The site posed a mixed chemical problem: a binder had to cover aliphatic and aromatic side chains on and beside the target's helices, while also accommodating a cysteine-containing loop with exposed backbone and nearby glutamates. The target was subunit E of bacterial NADH-quinone oxidoreductase, or NADH dehydrogenase (ubiquinone), and the binder was an 85-residue minibinder.

Target sequence: MPFSVELREKINQIISKSETRQSALIPTLHAVQREYGWLPNECMSEVAEILDIPPASVQNVATFYTMFFTKPVGKHVIWLCRTLSCALRGAEHVEHYLSEKLGIHTGETTTDGKITLLEAECLASCGTAPAMLVDDELYENLTRKKIDELIEKLKKD

Starting binder, the initial lead: GIRNYARREVAKYSSFEEKRAALKRVVRSQERKATAYTNRQIMRILNDSSLSESEKKRRRKEVRAEFAEAIFNIDEETFFVLLEQ

The predicted pose of the binder on its target:
């Protein structure tokens, strides 16, 4: 069984609150991805079975929305804002610094499997740039010191 | 709303791949609108000299929660259009 008891209970709660099996799909994929870090084919097949939805439909949805990872990602995911308005506040310096410090480019994962660096169109944080989203937490007004402390924490986790 | 707009946009094309691409453009367009609105609200809060720093932080948190709700609505509405294809 690919899903833990706790995950199955969460999925059952999602289904009970949803008007249809189909309307439960996106919240269910979020719950599964939170547990596994990404959406392996085995997990997507199990979701299709539980929700009684064609497996192809589950894959179509999972590949359509960028927040779903259908390929492995690191234990922690960093999202960088790449909009022009954020760049005026030094977002390009943060991207370059992170790439150098981590030894990777955006779209890549560190060799220890801990950190994946991704780009977001905007985090709605241009007024507090430079900013980044780490997993589900927004970090604002970044400095090199703050970045160093965070990276050290993420590598130890 | 967003669902009917998305239906009209995808109806312009006949192939699944083209319809899917059109729907992605709708999602991106709607996300940009929500982002622009949210950034304007954040800037109004930051520029409001009558608010303390703790009040600014609280209001920004509320605005970002509204942004998250807007993103969820875009995804939900476009999800149903995606399933129709």

All structures and changes in binding were computed predictions, and none was measured at the bench.

## Mutant 1: R20L

R20L lowered predicted affinity relative to the starting binder. Arg20, on the binder's second helix, had hydrogen-bonded to the side chains and backbone of target Asn60 and Thr63 and rested against Phe64. Leucine kept only the Phe64 contact. This comparison could not separate the loss of those bonds from a poor fit of leucine beside polar groups.

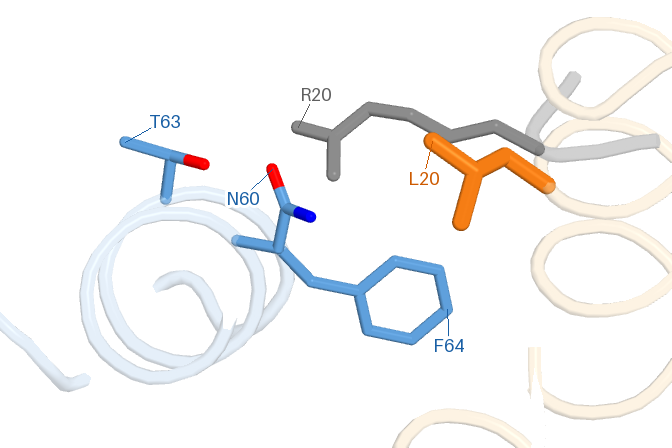
R20L, with the old side chain in gray, the new one in orange, and target Asn60, Thr63 and Phe64 in blue. In every panel, a dashed line is a polar contact in that particular model; a bond that most other predictions lack is treated as absent in the text.

## Mutant 2: N39M + D75W

N39M + D75W was expected to reduce affinity. On the second helix, Met39 touched target Cys126 but gave up asparagine's contact with Ala124 and hydrogen bond to the Ser125 backbone. On the third, Trp75 kept aspartate's interactions with target Tyr65 and reached Met67. Binder Arg60 also gained a salt bridge to target Glu140. The additions apparently did not repay replacing the polar side chains, though either substitution could have been responsible.

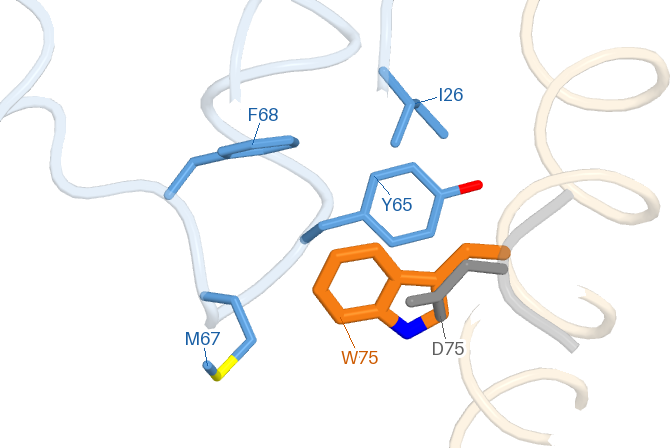
D75W beside target Ile26, Tyr65, Met67 and Phe68.

## Mutant 3: N39D + E76Q

Predicted affinity was higher with N39D + E76Q, which became the current lead. Asp39 retained asparagine's interactions and also engaged target Cys126, including a hydrogen bond to its backbone; a carboxylate is well suited to a loop's backbone NH groups. On the third helix, Gln76 bonded to the backbone of target Ser23, whereas glutamate had lacked a steady partner. Binder Arg60 paired with target Glu140 here too. Either substitution, or both, may have supplied the gain.

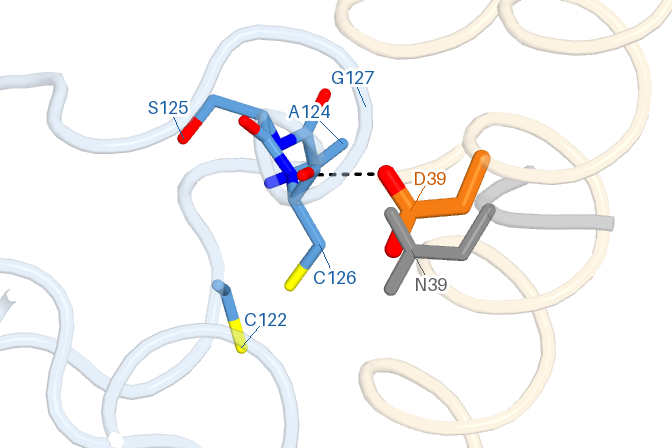
N39D with target Cys122, Ala124, Ser125, Cys126 and Gly127.

## Mutant 4: F80S

F80S was expected to enhance affinity and was carried forward. Phe80, on the binder's third helix, had lain against target Ser23, while serine only grazed Gln22. Its neighbours gained contacts: binder Gln76 reached target Ile26, and binder Leu83 reached target Ser57 and Val61. Removing the bulky ring may have let this end of the helix settle closer.

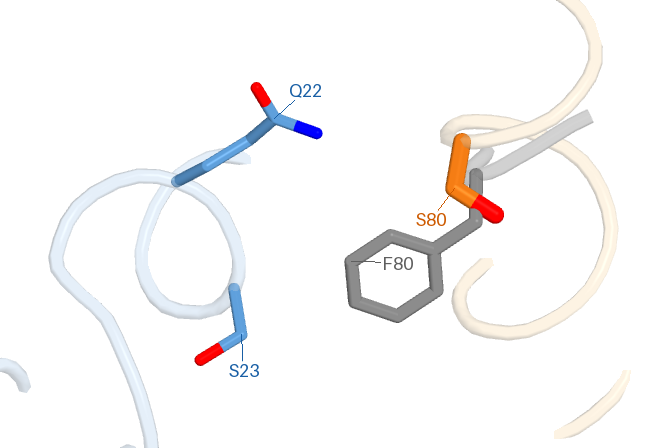
F80S near target Gln22 and Ser23.

## Mutant 5: I42V

I42V left predicted affinity about the same and was not retained. Ile42, on the binder's second helix, had only brushed target Ala124 and Gly127, and valine still brushed Ala124. Trimming such a peripheral side chain probably changed little of the buried surface.

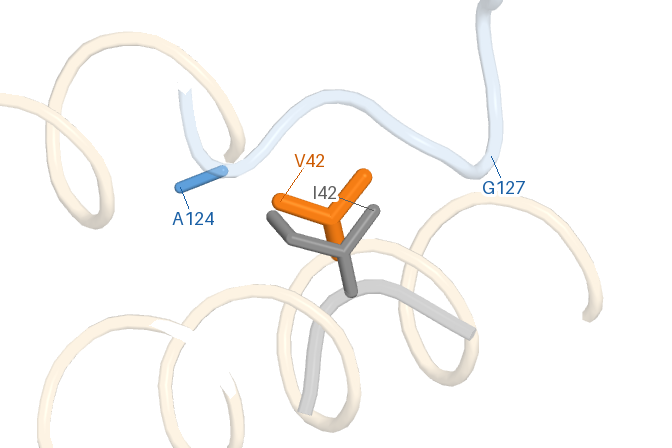
I42V near target Ala124 and Gly127.

## Mutant 6: R20V + R64L

With R20V + R64L, predicted affinity was far lower. The binder could not be placed reliably, so the new contacts were unknown. In the current lead, Arg64 on the third helix hydrogen-bonded to target Thr128 and the Ala124 backbone, lay against Ser125 and Leu138, and formed a salt bridge with Glu140. Neither aliphatic replacement could supply an arginine's polar bonds, a plausible cause, although their separate costs were unresolved.

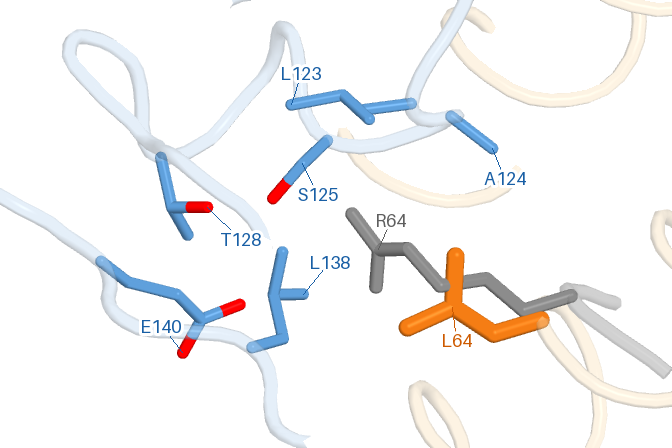
R64L with target Ala124, Ser125, Thr128, Leu138 and Glu140.

## Mutant 7: R60D

R60D was expected to reduce affinity greatly. In the current lead, Arg60 on the third helix only skimmed target Thr128 and Glu140, and aspartate made no lasting contact, so direct contacts explained little. A negative charge near Glu140 may have caused repulsion and shifted the binder. Consistent with a shift, binder Asp39 lost its hold on target Ala124 and Ser125, and binder Phe72 left target Ile26.

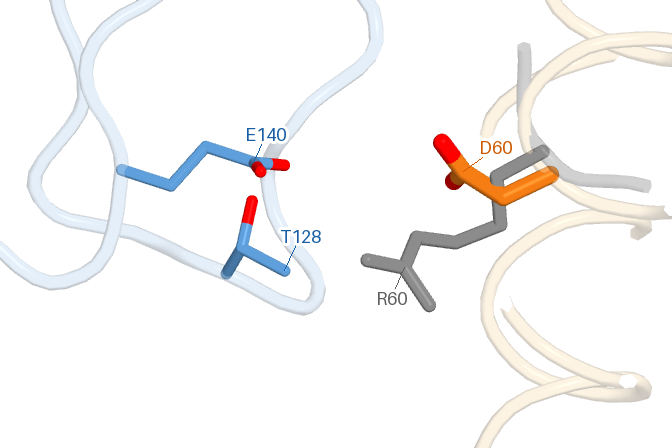
R60D near target Thr128 and Glu140.

## Mutant 8: D39L + L82E

Predicted affinity fell steeply with D39L + L82E, and no dependable bound arrangement emerged. Leucine could not reproduce binder Asp39's hydrogen bonds to the backbone of target Ser125 and Cys126. Glutamate put a charge where Leu82, near the end of the third helix, had covered target Asn60, Val61 and Phe64. Either mismatch could have disrupted the interface.

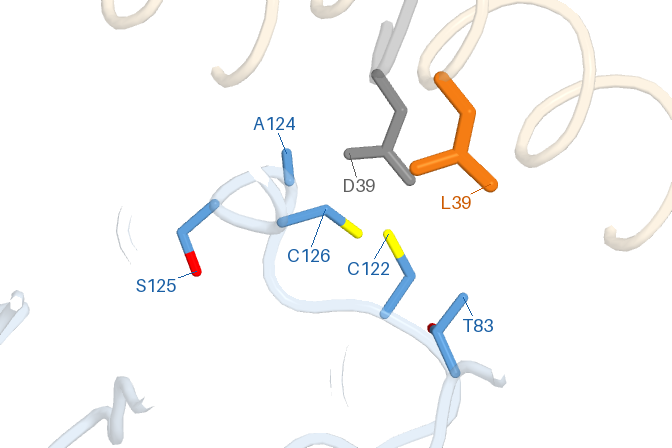
D39L with target Thr83, Cys122, Ala124, Ser125 and Cys126.

## Mutant 9: F16I + R20G

F16I + R20G was expected to leave affinity essentially unchanged, and the current lead stayed. On the second helix, Ile16 lost phenylalanine's faint contact with target Asn60. Gly20 gave up the hydrogen bonds to target Asn60 and Thr63 and scarcely reached Phe64. Those bonds therefore looked dispensable here, unless Ile16 compensated. The earlier R20L penalty may have reflected leucine itself or the different background.

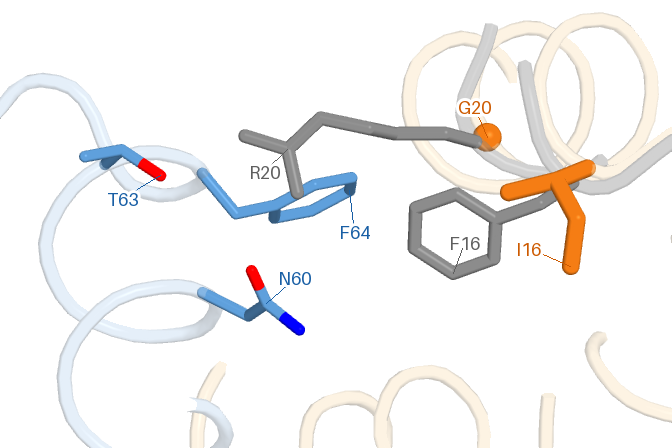
F16I + R20G beside target Asn60, Thr63 and Phe64.

## Mutant 10: F67W + D75I

F67W + D75I gave lower predicted affinity. Both third-helix positions gained contacts: Trp67 added target Leu123 to Ala124, and Ile75 added target Ile26 and Met67 to Tyr65. However, binder Gln76 lost its bond to the target Ser23 backbone and its contact with Ile26. The new hydrophobic bulk may have displaced a useful neighbour.

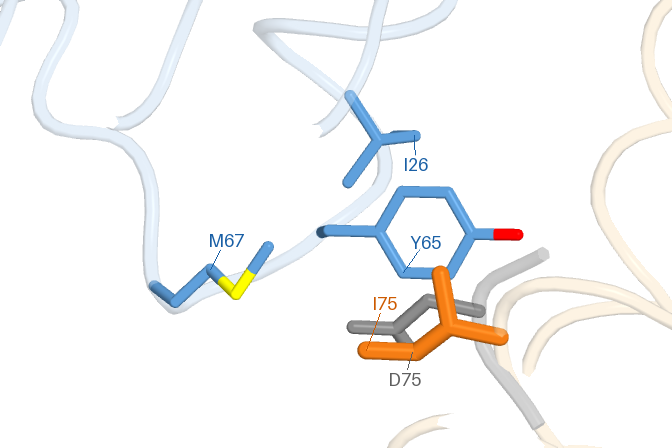
D75I with target Ile26, Tyr65 and Met67.

## Mutant 11: T38V + R64P

T38V + R64P was expected to reduce affinity sharply. Val38, on the second helix, touched target Ala124 as threonine had. Pro64 also touched Ala124 but lost arginine's hydrogen bonds and salt bridge, and binder Asp39 lost its bonds to the target loop. Proline, which also distorts helices, seemed the likelier cause, although it was not tested alone.

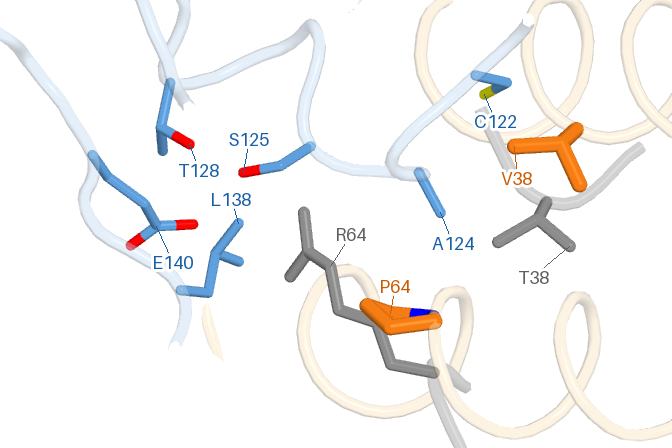
T38V + R64P with target Ala124, Ser125, Thr128, Leu138 and Glu140.

## Mutant 12: T78M + F79H

Predicted affinity was much lower for T78M + F79H. On the third helix, Met78 lost threonine's hydrogen bond to target Tyr65. His79 occupied roughly phenylalanine's place, among target Gln22, Leu25, Ile26 and Val61, while binder Leu82 withdrew from target Asn60 and Val61. Both the missing bond and a polar ring in largely nonpolar surroundings could have contributed.

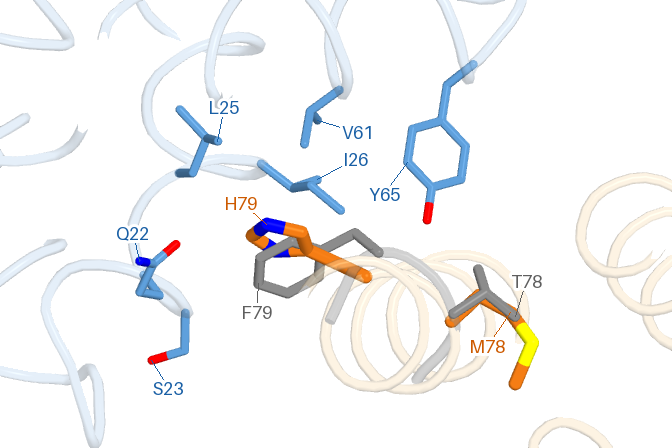
T78M + F79H among target Gln22, Leu25, Ile26, Val61 and Tyr65.

## Mutant 13: F16W

F16W made no appreciable difference to predicted affinity and was not kept. Tryptophan turned a glancing contact with target Asn60 into a fuller one. As with the earlier mutant carrying Ile16, the result suggested a tolerant position at the rim.

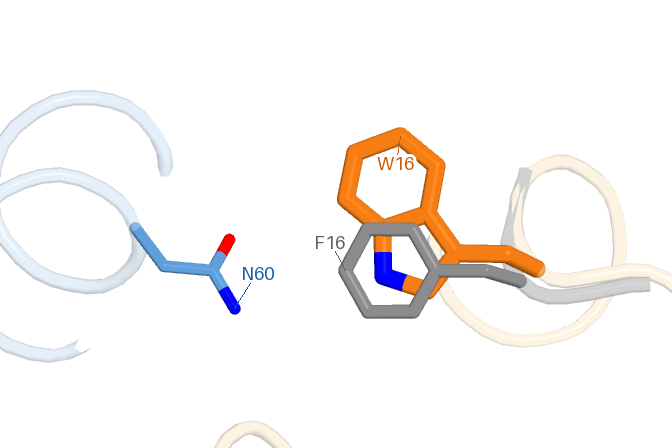
F16W beside target Asn60.

## Mutant 14: T38S + D75T

T38S + D75T was expected to reduce affinity by a wide margin. Ser38, lacking threonine's methyl group, hardly reached target Ala124, and neighbouring binder Asp39 lost its bonds to the target Ser125 and Cys126 backbone. Thr75 kept the interactions with target Tyr65 and added Ile26. A loosened grip on the loop was one possible cause, but losing Asp75 may also have mattered.

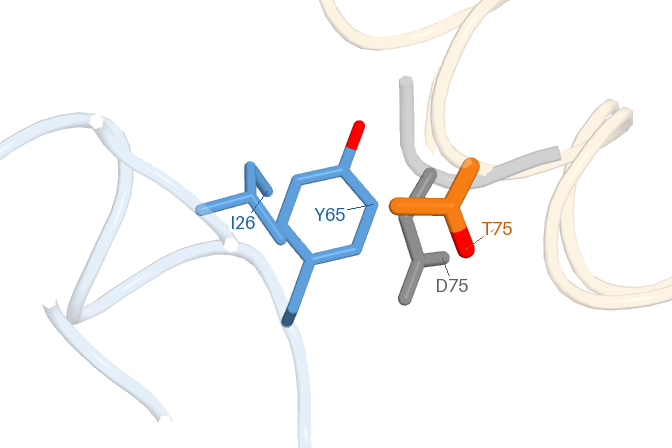
D75T beside target Ile26 and Tyr65.

## Mutant 15: F79M

F79M raised predicted affinity and joined the current lead. Met79 preserved the contacts with target Gln22, Leu25, Ile26 and Tyr65, and the hydrogen bond from its own backbone to Tyr65, while adding Val61. Binder Phe72 and Gln76 lost contact with target Ile26. A flexible, nonpolar chain may have fitted this patch better than either a rigid phenyl ring or polar histidine.

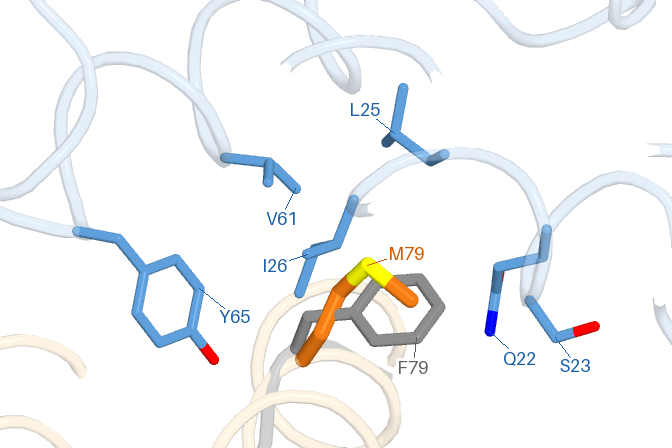
F79M among target Gln22, Leu25, Ile26, Val61 and Tyr65.

## The resulting design

The best design carried N39D + E76Q + F80S + F79M. Its interface was confidently modelled, and its predicted affinity was far higher than that of the starting binder.

Final sequence: GIRNYARREVAKYSSFEEKRAALKRVVRSQERKATAYTDRQIMRILNDSSLSESEKKRRRKEVRAEFAEAIFNIDQETMSVLLEQ

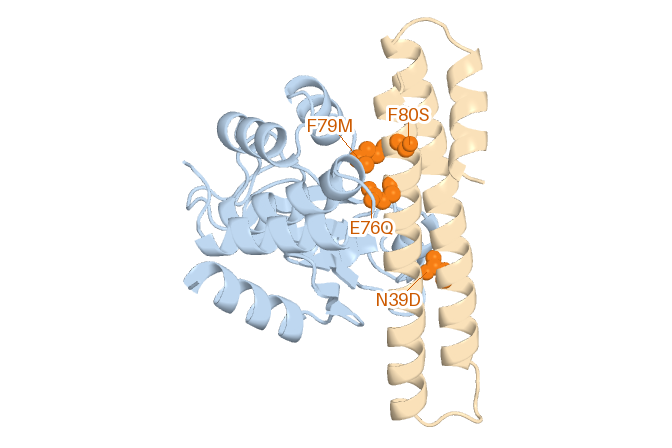
The final complex, with the target in pale blue, the binder in pale orange, and side chains that differ from the start as orange spheres.

At the target's cysteine-containing loop, the predictions favored polar partners: binder Arg64 reaching target Ala124, Thr128 and Glu140, and binder Asp39 beside target Cys126, although Asp39's hydrogen bonds were not evident in the final model. They favored arginine over aspartate at binder position 60. Mutants that replaced binder Thr38, put leucine or proline at 64, or made 39 hydrophobic all fared worse, always alongside another substitution.

On the helical patch, the predictions favored nonpolar coverage by binder Met79, Leu82 and Leu83, with a small residue at 80, while binder Leu23 and Val27, never varied, covered target Phe64. The preferred designs bordered this patch with polar groups: binder Asp75 and Thr78 at target Tyr65, and binder Gln76 at target Ser23. Binder position 16 appeared tolerant, and position 20 accepted glycine in one pair but fared worse with leucine. The paired mutants argued for caution about replacing binder Asp75 or placing polar side chains at 79 or 82. Extra contact alone did not ensure higher predicted affinity, particularly when nearby hydrogen bonds were lost.